Engineer: Which surface of the target, rhamnose mutarotase, does this nanobody cover? Numbering is sequential along each chain, with no antibody scheme.

Target: MPIDLHPGKRICQVVKLKPEFYDEYVKVHAAVWPSVLELLSKYHIEDYSIFYLEQYNLLIATMKYLGDDYEADCAKMVEEDANLKWWKMTDEMQESLVAGSLGSADSKGWWLNVPEVFRHDH

Starting nanobody: EVQLVESGGGLVQPGRSLTLSCAASGFDFESFVMGWYRQAPGKQRELVAAINILGTEYADSVKGRFTISRDNAKNSIYLQMNSLRPEDTALYYCAAHNRLEGKEYWGQGTQVTVSS

Computed backbone of the complex, before any changes:
Amino acid sequence: MPIDLHPGKRICQVVKLKPEFYDEYVKVHAAVWPSVLELLSKYHIEDYSIFYLEQYNLLIATMKYLGDDYEADCAKMVEEDANLKWWKMTDEMQESLVAGSLGSADSKGWWLNVPEVFRHDH
Amino acid sequence: EVQLVESGGGLVQPGRSLTLSCAASGFDFESFVMGWYRQAPGKQRELVAAINILGTEYADSVKGRFTISRDNAKNSIYLQMNSLRPEDTALYYCAAHNRLEGKEYWGQGTQVTVSS
Repeated sequence: MPIDLHPGKRICQVVKLKPEFYDEYVKVHAAVWPSVLELLSKYHIEDYSIFYLEQYNLLIATMKYLGDDYEADCAKMVEEDANLKWWKMTDEMQESLVAGSLGSADSKGWWLNVPEVFRHDH
Repeated sequence: EVQLVESGGGLVQPGRSLTLSCAASGFDFESFVMGWYRQAPGKQRELVAAINILGTEYADSVKGRFTISRDNAKNSIYLQMNSLRPEDTALYYCAAHNRLEGKEYWGQGTQVTVSS
């Protein structure tokens, strides 16, 4: 039986960064609270990276989800105090591409999901 | 050269207070999450408190009793420990992490012993 060398659901999400917040954004993400990192692991998120495309002020997040029910885990993540405190600050640095969203805890989402259109596994 | 130098440990009676200090040098202090960790004999090292430019966090076991603070001008962090209990007995370490650069620095630790 073939073994999935890169197990899990691959997710790509985008949001705009307000350009005056670039230096602050990079600094705080170098210094993320341990509790926020622990919540990523608690909700089965691994290999999380955020990239910045300056030409478009675009933040691009990629990650793997290794859990069983992504929607259920997302609903729980918005109830975690550490996430809420963290997102309150980072949402102020960003502009959502999701129409009508009020922030990272909004059920509409904040980061815009980008569908995967190609994958090569070993 | 990177240095993290802890001080302020000692022997105290239950219910009393101590303040730990950590003086940092050799790195960009504001780009790191600073923290206090502790390790009791035979136990794994555990987070006690952490602080960055956005704020603080605490282990559940110390919430309401311990307060972490920072002084950017002195490149220092502090841990105010109130209402100490015997289970707070441990070697307390100052640590600094930069998650993007993958850098991690540790002090030598300062012993806190809470005993009647």

Analyst: It covers the target's A31–W33 loop and the helical residues on either side, from K27 to L37, along with W86 and M89. The binder's CDR1 loop forms a salt bridge to K27, CDR2 supplies hydrogen bonds and nonpolar contacts around W33, and CDR3 meets A30. All the structures and binding outcomes here are computed predictions, not measurements.

Engineer: Take the start as the incumbent, the best design so far. Do the binder mutations F32Q and E57M sacrifice binding strength?

Analyst: Yes, predicted strength falls sharply, and the design has no reliable placement. In the incumbent, E57 lies against target W33 and S35 and hydrogen-bonds to S35's side chain and backbone, bonds that methionine cannot reproduce. Binder F32 only grazes target A31, but may support its own loop. Either mutation could be responsible.

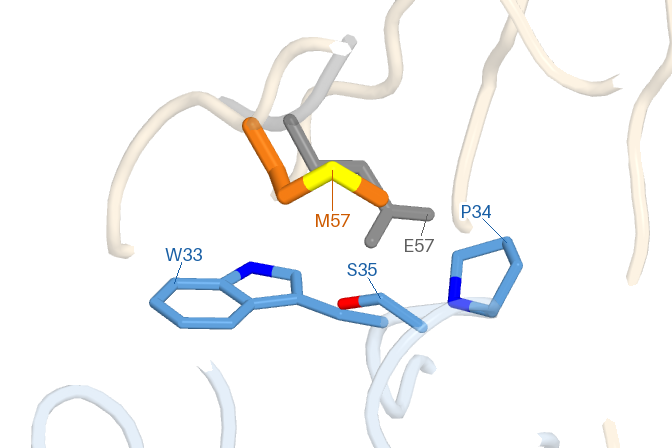
E57M beside target W33, P34 and S35, with the old side chain gray, the new one orange and target residues blue. The close-ups each come from a single predicted structure, whose polar contacts are dashed; the text counts only contacts that most of the models share.

Engineer: I'm deciding whether to order S31D with H97E. Does it bind better or worse than the incumbent?

Analyst: Neither; the prediction is about the same, so the incumbent stays. D31 turns a faint contact into a salt bridge with target K27, while E97, like the histidine, only skims the target. Binder R99 also stops packing against target A30. An added charge pair need not bring a net gain.

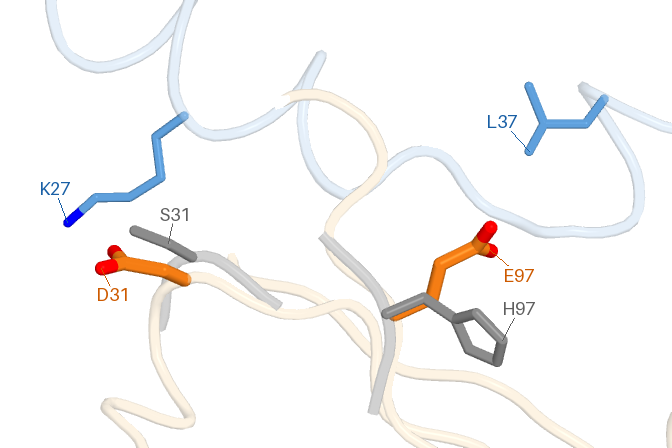
S31D and H97E with target K27 and L37.

Engineer: After N98M, does binding go down?

Analyst: Yes, predicted binding goes far down, leaving no dependable pose. Binder N98 hardly meets target A30, so its contacts don't explain this. Asparagine may help hold CDR3 in shape.

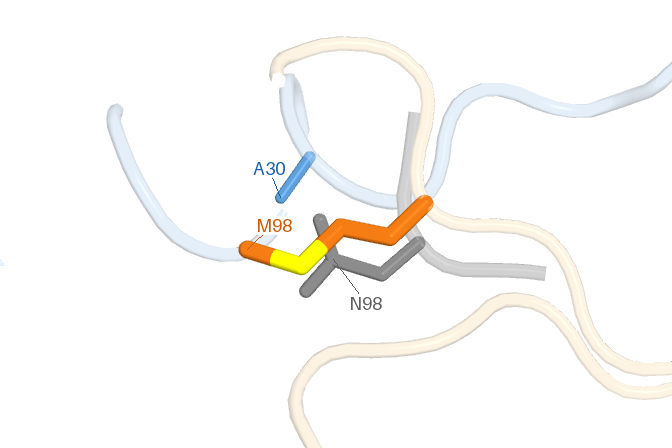
N98M near target A30.

Engineer: Is L54Y a gain or a loss?

Analyst: Seemingly neither, a wash in the prediction, and leucine stays. L54 nestles against target V28, W86 and M89, whereas tyrosine keeps only M89. Perhaps the broad ring against methionine makes up for the contacts it gives up.

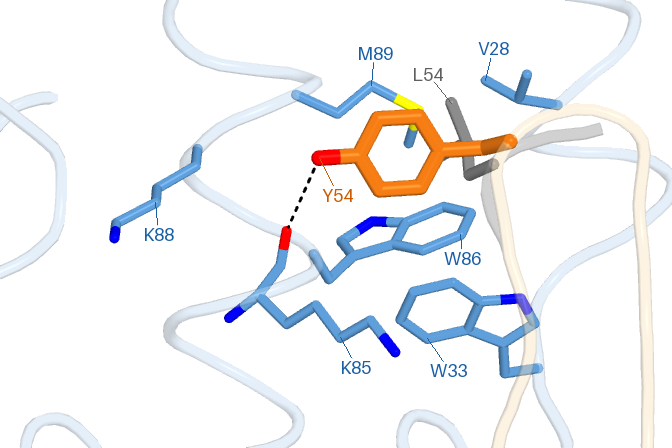
L54Y among target V28, W33, W86 and M89.

Engineer: Does V33L sacrifice binding strength?

Analyst: No, predicted strength improves, making this the incumbent. Valine rests on target A31, and the longer leucine reaches P34 as well, plausibly covering more nonpolar surface. Elsewhere, binder E30 gains packing with target K27, and binder L54 with target M93. Binder A50, E57 and R99 lose packing with target P34, W33 and A30 respectively, so the effect extends beyond one side chain.

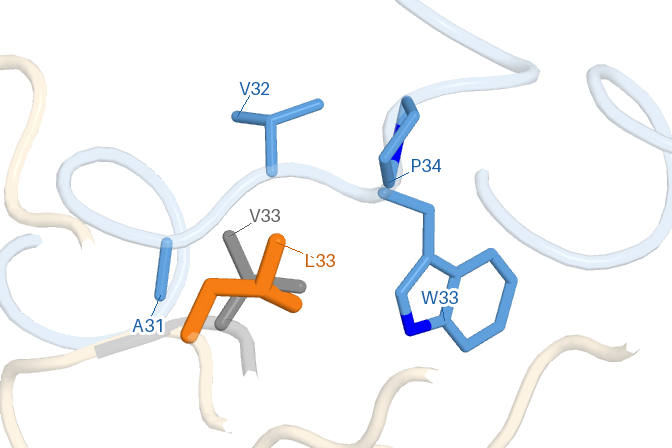
V33L beside target A31, V32, W33 and P34.

Engineer: With V33L carried forward, I'm considering an order for S31L with N52M. Does that design bind the target better or worse than the incumbent?

Analyst: Much worse, as modelled, with no trustworthy pose. In the incumbent, N52 hydrogen-bonds to target W33 and the backbone of A31, while binder S31 only brushes the surface. Losing the asparagine's amide is a likely cause, though the pair doesn't isolate it.

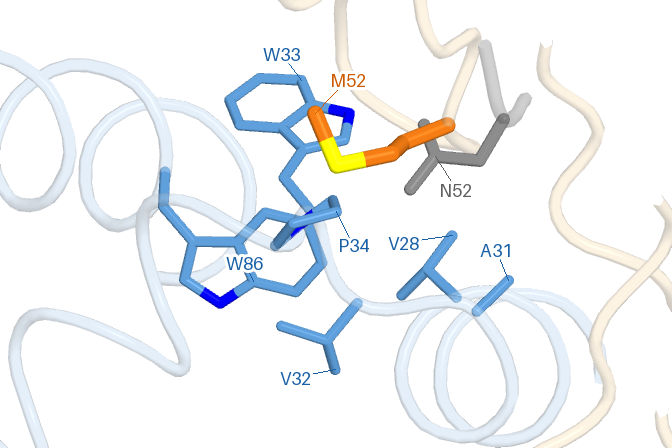
N52M, laid onto the earlier design's pose, with target V28, A31, W33 and W86.

Engineer: Does binding go down after L33N and L54I?

Analyst: Yes, it is predicted to drop steeply, and the binder's placement becomes uncertain. Asparagine puts a polar group where leucine covers target A31 and P34. Isoleucine branches closer to the backbone than L54 and may fit target V28, W86, M89 and M93 differently. The two effects can't be separated.

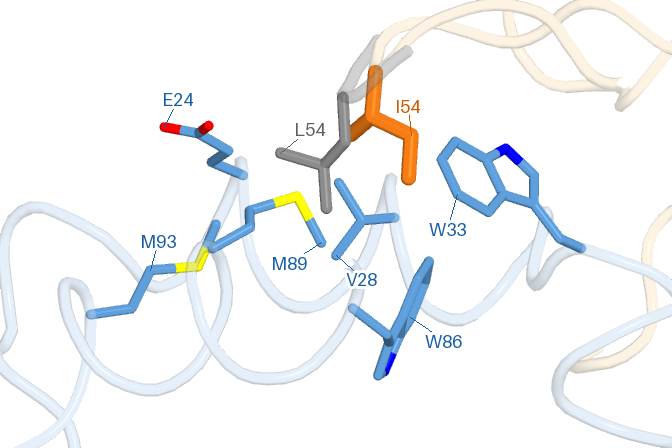
L54I among target V28, W86, M89 and M93.

Engineer: In your view, is G55F with T56S a gain or a loss?

Analyst: A predicted loss. Phenylalanine lies against target W33 and M89, but glycine's backbone hydrogen bond to W33 disappears, as does binder T56's backbone bond to target K85. Binder N52 loses its hold on W33, and binder L54 trades target W86 for E24. The bulky ring may displace its neighbours, although serine could contribute.

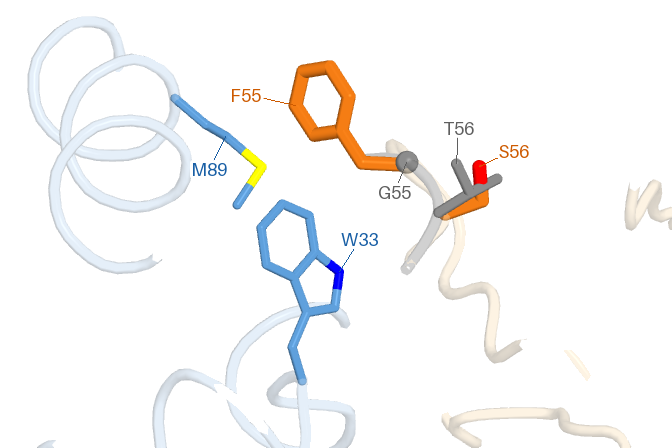
G55F and T56S with target W33 and M89.

Engineer: Do L33Y and L54D sacrifice binding strength?

Analyst: Yes, a great deal of predicted strength, and no convincing complex emerges. Aspartate brings a charge to the greasy patch of target V28, W86, M89 and M93, where shedding water should be costly. Tyrosine may also be too large for the space over target A31 and P34. Neither can be blamed alone.

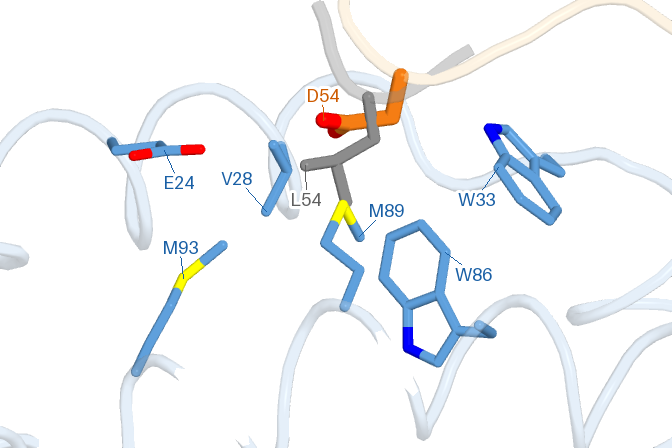
L54D among target V28, W86, M89 and M93.

Engineer: Suppose I order D28K. Does it bind better or worse than the incumbent?

Analyst: Worse; computed binding drops. D28 sits at the edge of contact with target K27, while lysine finds no lasting partner, and binder L54 loses target M93. Swapping a negative charge for a positive one near K27 probably turns attraction into repulsion.

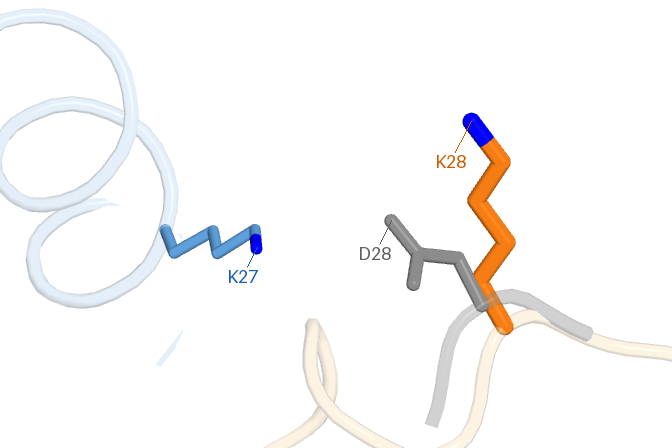
D28K near target K27.

Engineer: After D28Y and N52M, does binding go down?

Analyst: Yes, far down in the prediction, without a reliable pose. Tyrosine removes the acid near target K27, and methionine cannot make N52's hydrogen bonds to target A31 and W33. Both designs containing N52M fare very badly, which casts suspicion on it, but each carries a second mutation.

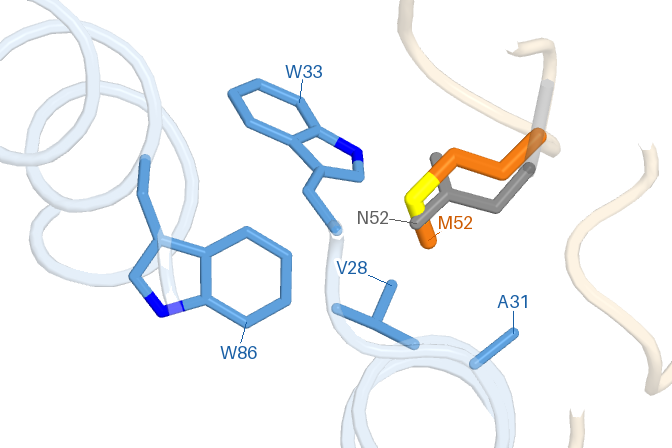
N52M with target V28, A31, W33 and W86.

Engineer: Would you call S31I a gain or a loss?

Analyst: Seemingly a loss, going by the prediction. Isoleucine presses against target K27, which serine only grazes. However, binder E30 loses its own packing there, and binder G55 loses its backbone hydrogen bond to target W33. The new contact appears to come at the expense of existing ones.

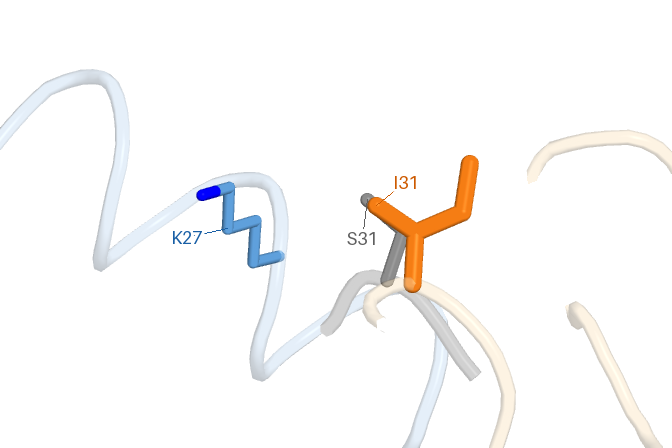
S31I beside target K27.

Engineer: Does R99V sacrifice binding strength?

Analyst: No, modelled strength improves, and R99V joins V33L in the incumbent. Both residues make a backbone-to-backbone hydrogen bond with target A30. Arginine's side chain lies on target L37, whereas valine sits on A30 itself. A compact nonpolar group may suit that alanine, and it gives up less flexibility on binding.

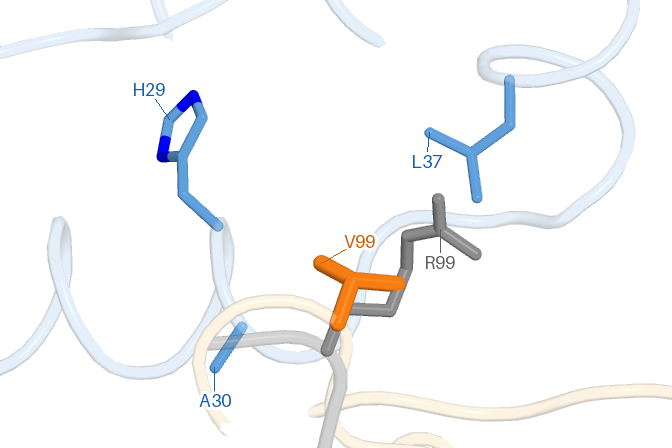
R99V with target H29, A30 and L37.

Engineer: Against that incumbent, does L100F bind better or worse?

Analyst: Worse; expected binding drops. Leucine and phenylalanine both rest on target A30, so the contacts don't account for the difference. The rigid ring may simply fit less well.

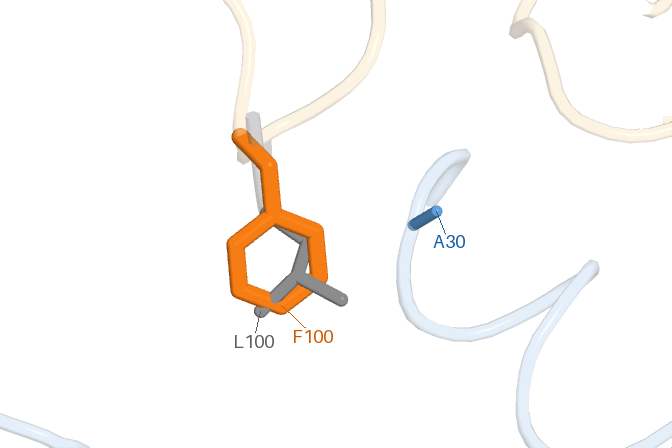
L100F beside target A30.

Engineer: Does binding go down with G55A and T56S?

Analyst: No, predicted binding goes up instead, and both mutations enter the incumbent. Alanine keeps the backbone hydrogen bond to target W33 and adds packing against W33 and M89. Serine, like threonine here, only skims W33. Binder L54 gains target E24, though binder N52 loses its hydrogen bond to W33, and binder L33 and E57 lose packing with target W33 and S35 respectively.

T56S also accompanies G55F, so the contrast suggests room for a methyl group but not a ring. That remains an inference, since those designs also differ at binder position 99.

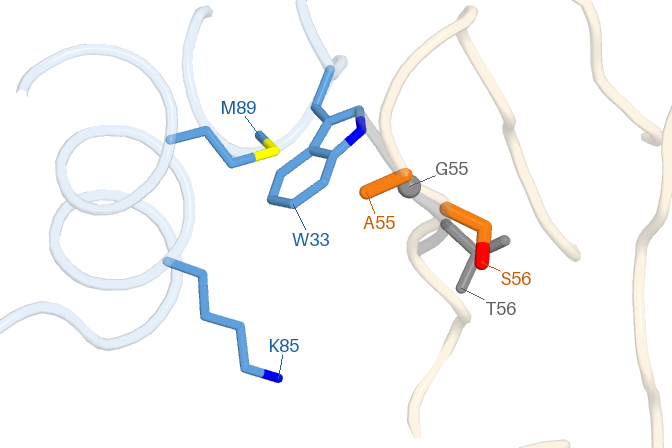
G55A and T56S with target W33, K85 and M89.

Engineer: Is L33K a gain or a loss for binding?

Analyst: A large predicted loss, with no credible placement. Lysine brings a charge to where leucine covers the nonpolar target residues A31 and P34. This single mutation shows that the position is sensitive, and suggests that L33N and L33Y contribute to their designs' losses.

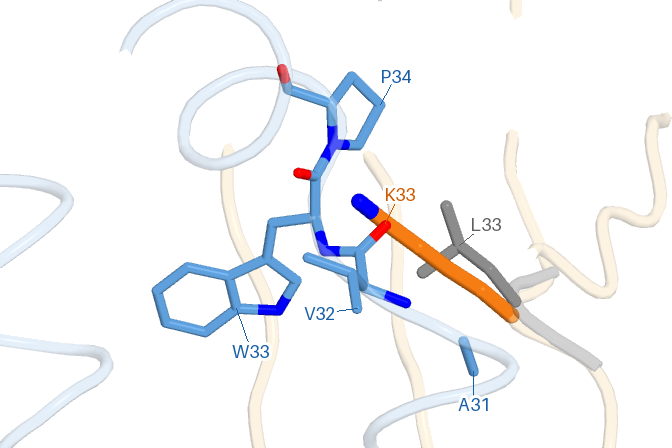
L33K, laid onto the earlier design's pose, with target A31, V32, W33 and P34.

Engineer: Does L100I sacrifice binding strength?

Analyst: No, predicted strength is about preserved, and the incumbent keeps leucine. Isoleucine covers target A30 as leucine does. Taken with L100F, this suggests that the site tolerates a change in branching better than an aromatic ring.

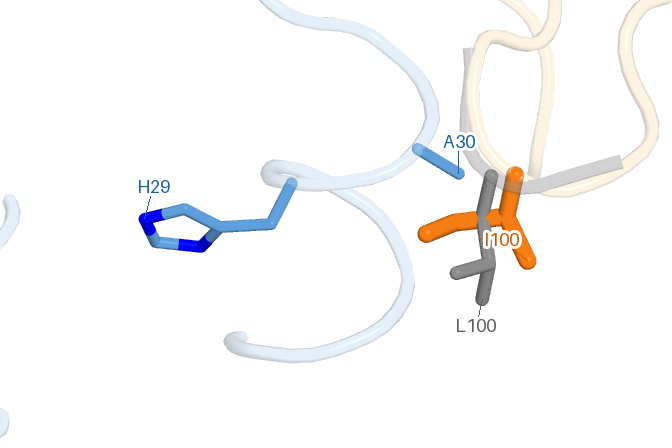
L100I beside target H29 and A30.

Engineer: I'm weighing an order for E30Q with I53W. Is it better or worse than the incumbent?

Analyst: Far worse in predicted binding, and the pose is unresolved. Glutamine lacks the charge for E30's salt bridge with target K27. Tryptophan is much larger than I53, which fits against target E24, K27 and V28. Lost attraction, crowding or both could be at work.

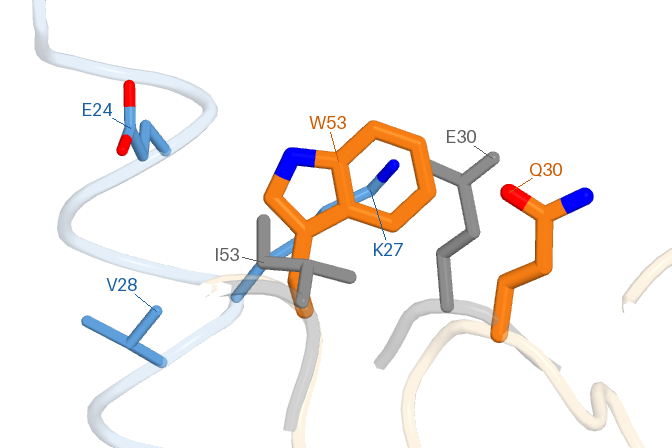
I53W and E30Q with target E24, K27 and V28.

Engineer: Which design comes out best overall?

Analyst: The one carrying V33L, G55A, T56S and R99V. Its predicted binding is far better than the start's, and its interface is modelled with confidence.

Its sequence is: EVQLVESGGGLVQPGRSLTLSCAASGFDFESFLMGWYRQAPGKQRELVAAINILASEYADSVKGRFTISRDNAKNSIYLQMNSLRPEDTALYYCAAHNVLEGKEYWGQGTQVTVSS

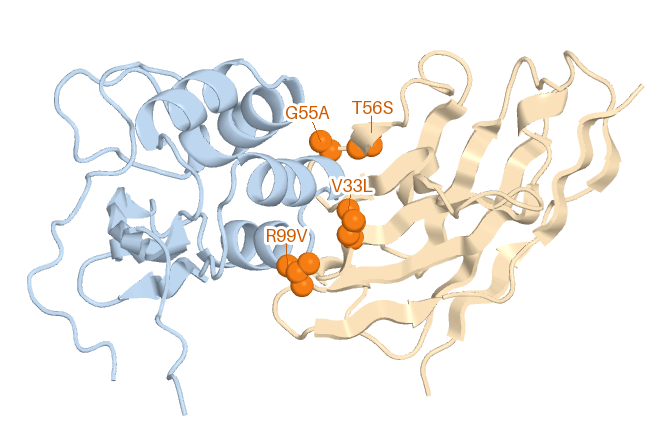
The whole final complex, with the target pale blue, the binder pale orange and the side chains that differ from the start as orange spheres.

Engineer: So what does this target want from a binder?

Analyst: The predictions favor small to medium aliphatic side chains over its nonpolar surface. On the binder, that means leucine at 33 over target A31 and P34, with framework L47 also on P34. In CDR3, they favor valine at 99 and leucine or isoleucine at 100, both against target A30. In CDR2, I53 and L54 cover target E24 and V28, with L54 extending to M89 and M93, though tyrosine is tolerated at 54. Alanine at 55, seen only together with serine at 56, fits against target W33 and M89.

The favored design also retains polar contacts: binder E30 pairs with target K27, binder N52 bonds to the target's A31 backbone, and binder E57 bonds to target S35. Those three are only mutated alongside other positions, so their individual importance is inferred. The binder's backbone adds hydrogen bonds from 55 to target W33 and from 99 to target A30.

The predictions argue against lysine at binder 28 or 33, isoleucine at 31, methionine at 98 and phenylalanine at 100. Paired mutations also caution against large rings at 33, 53 or 55, asparagine at 33 and an acid at 54. They favor keeping D28 and N98, which seem to matter despite scarcely touching the target.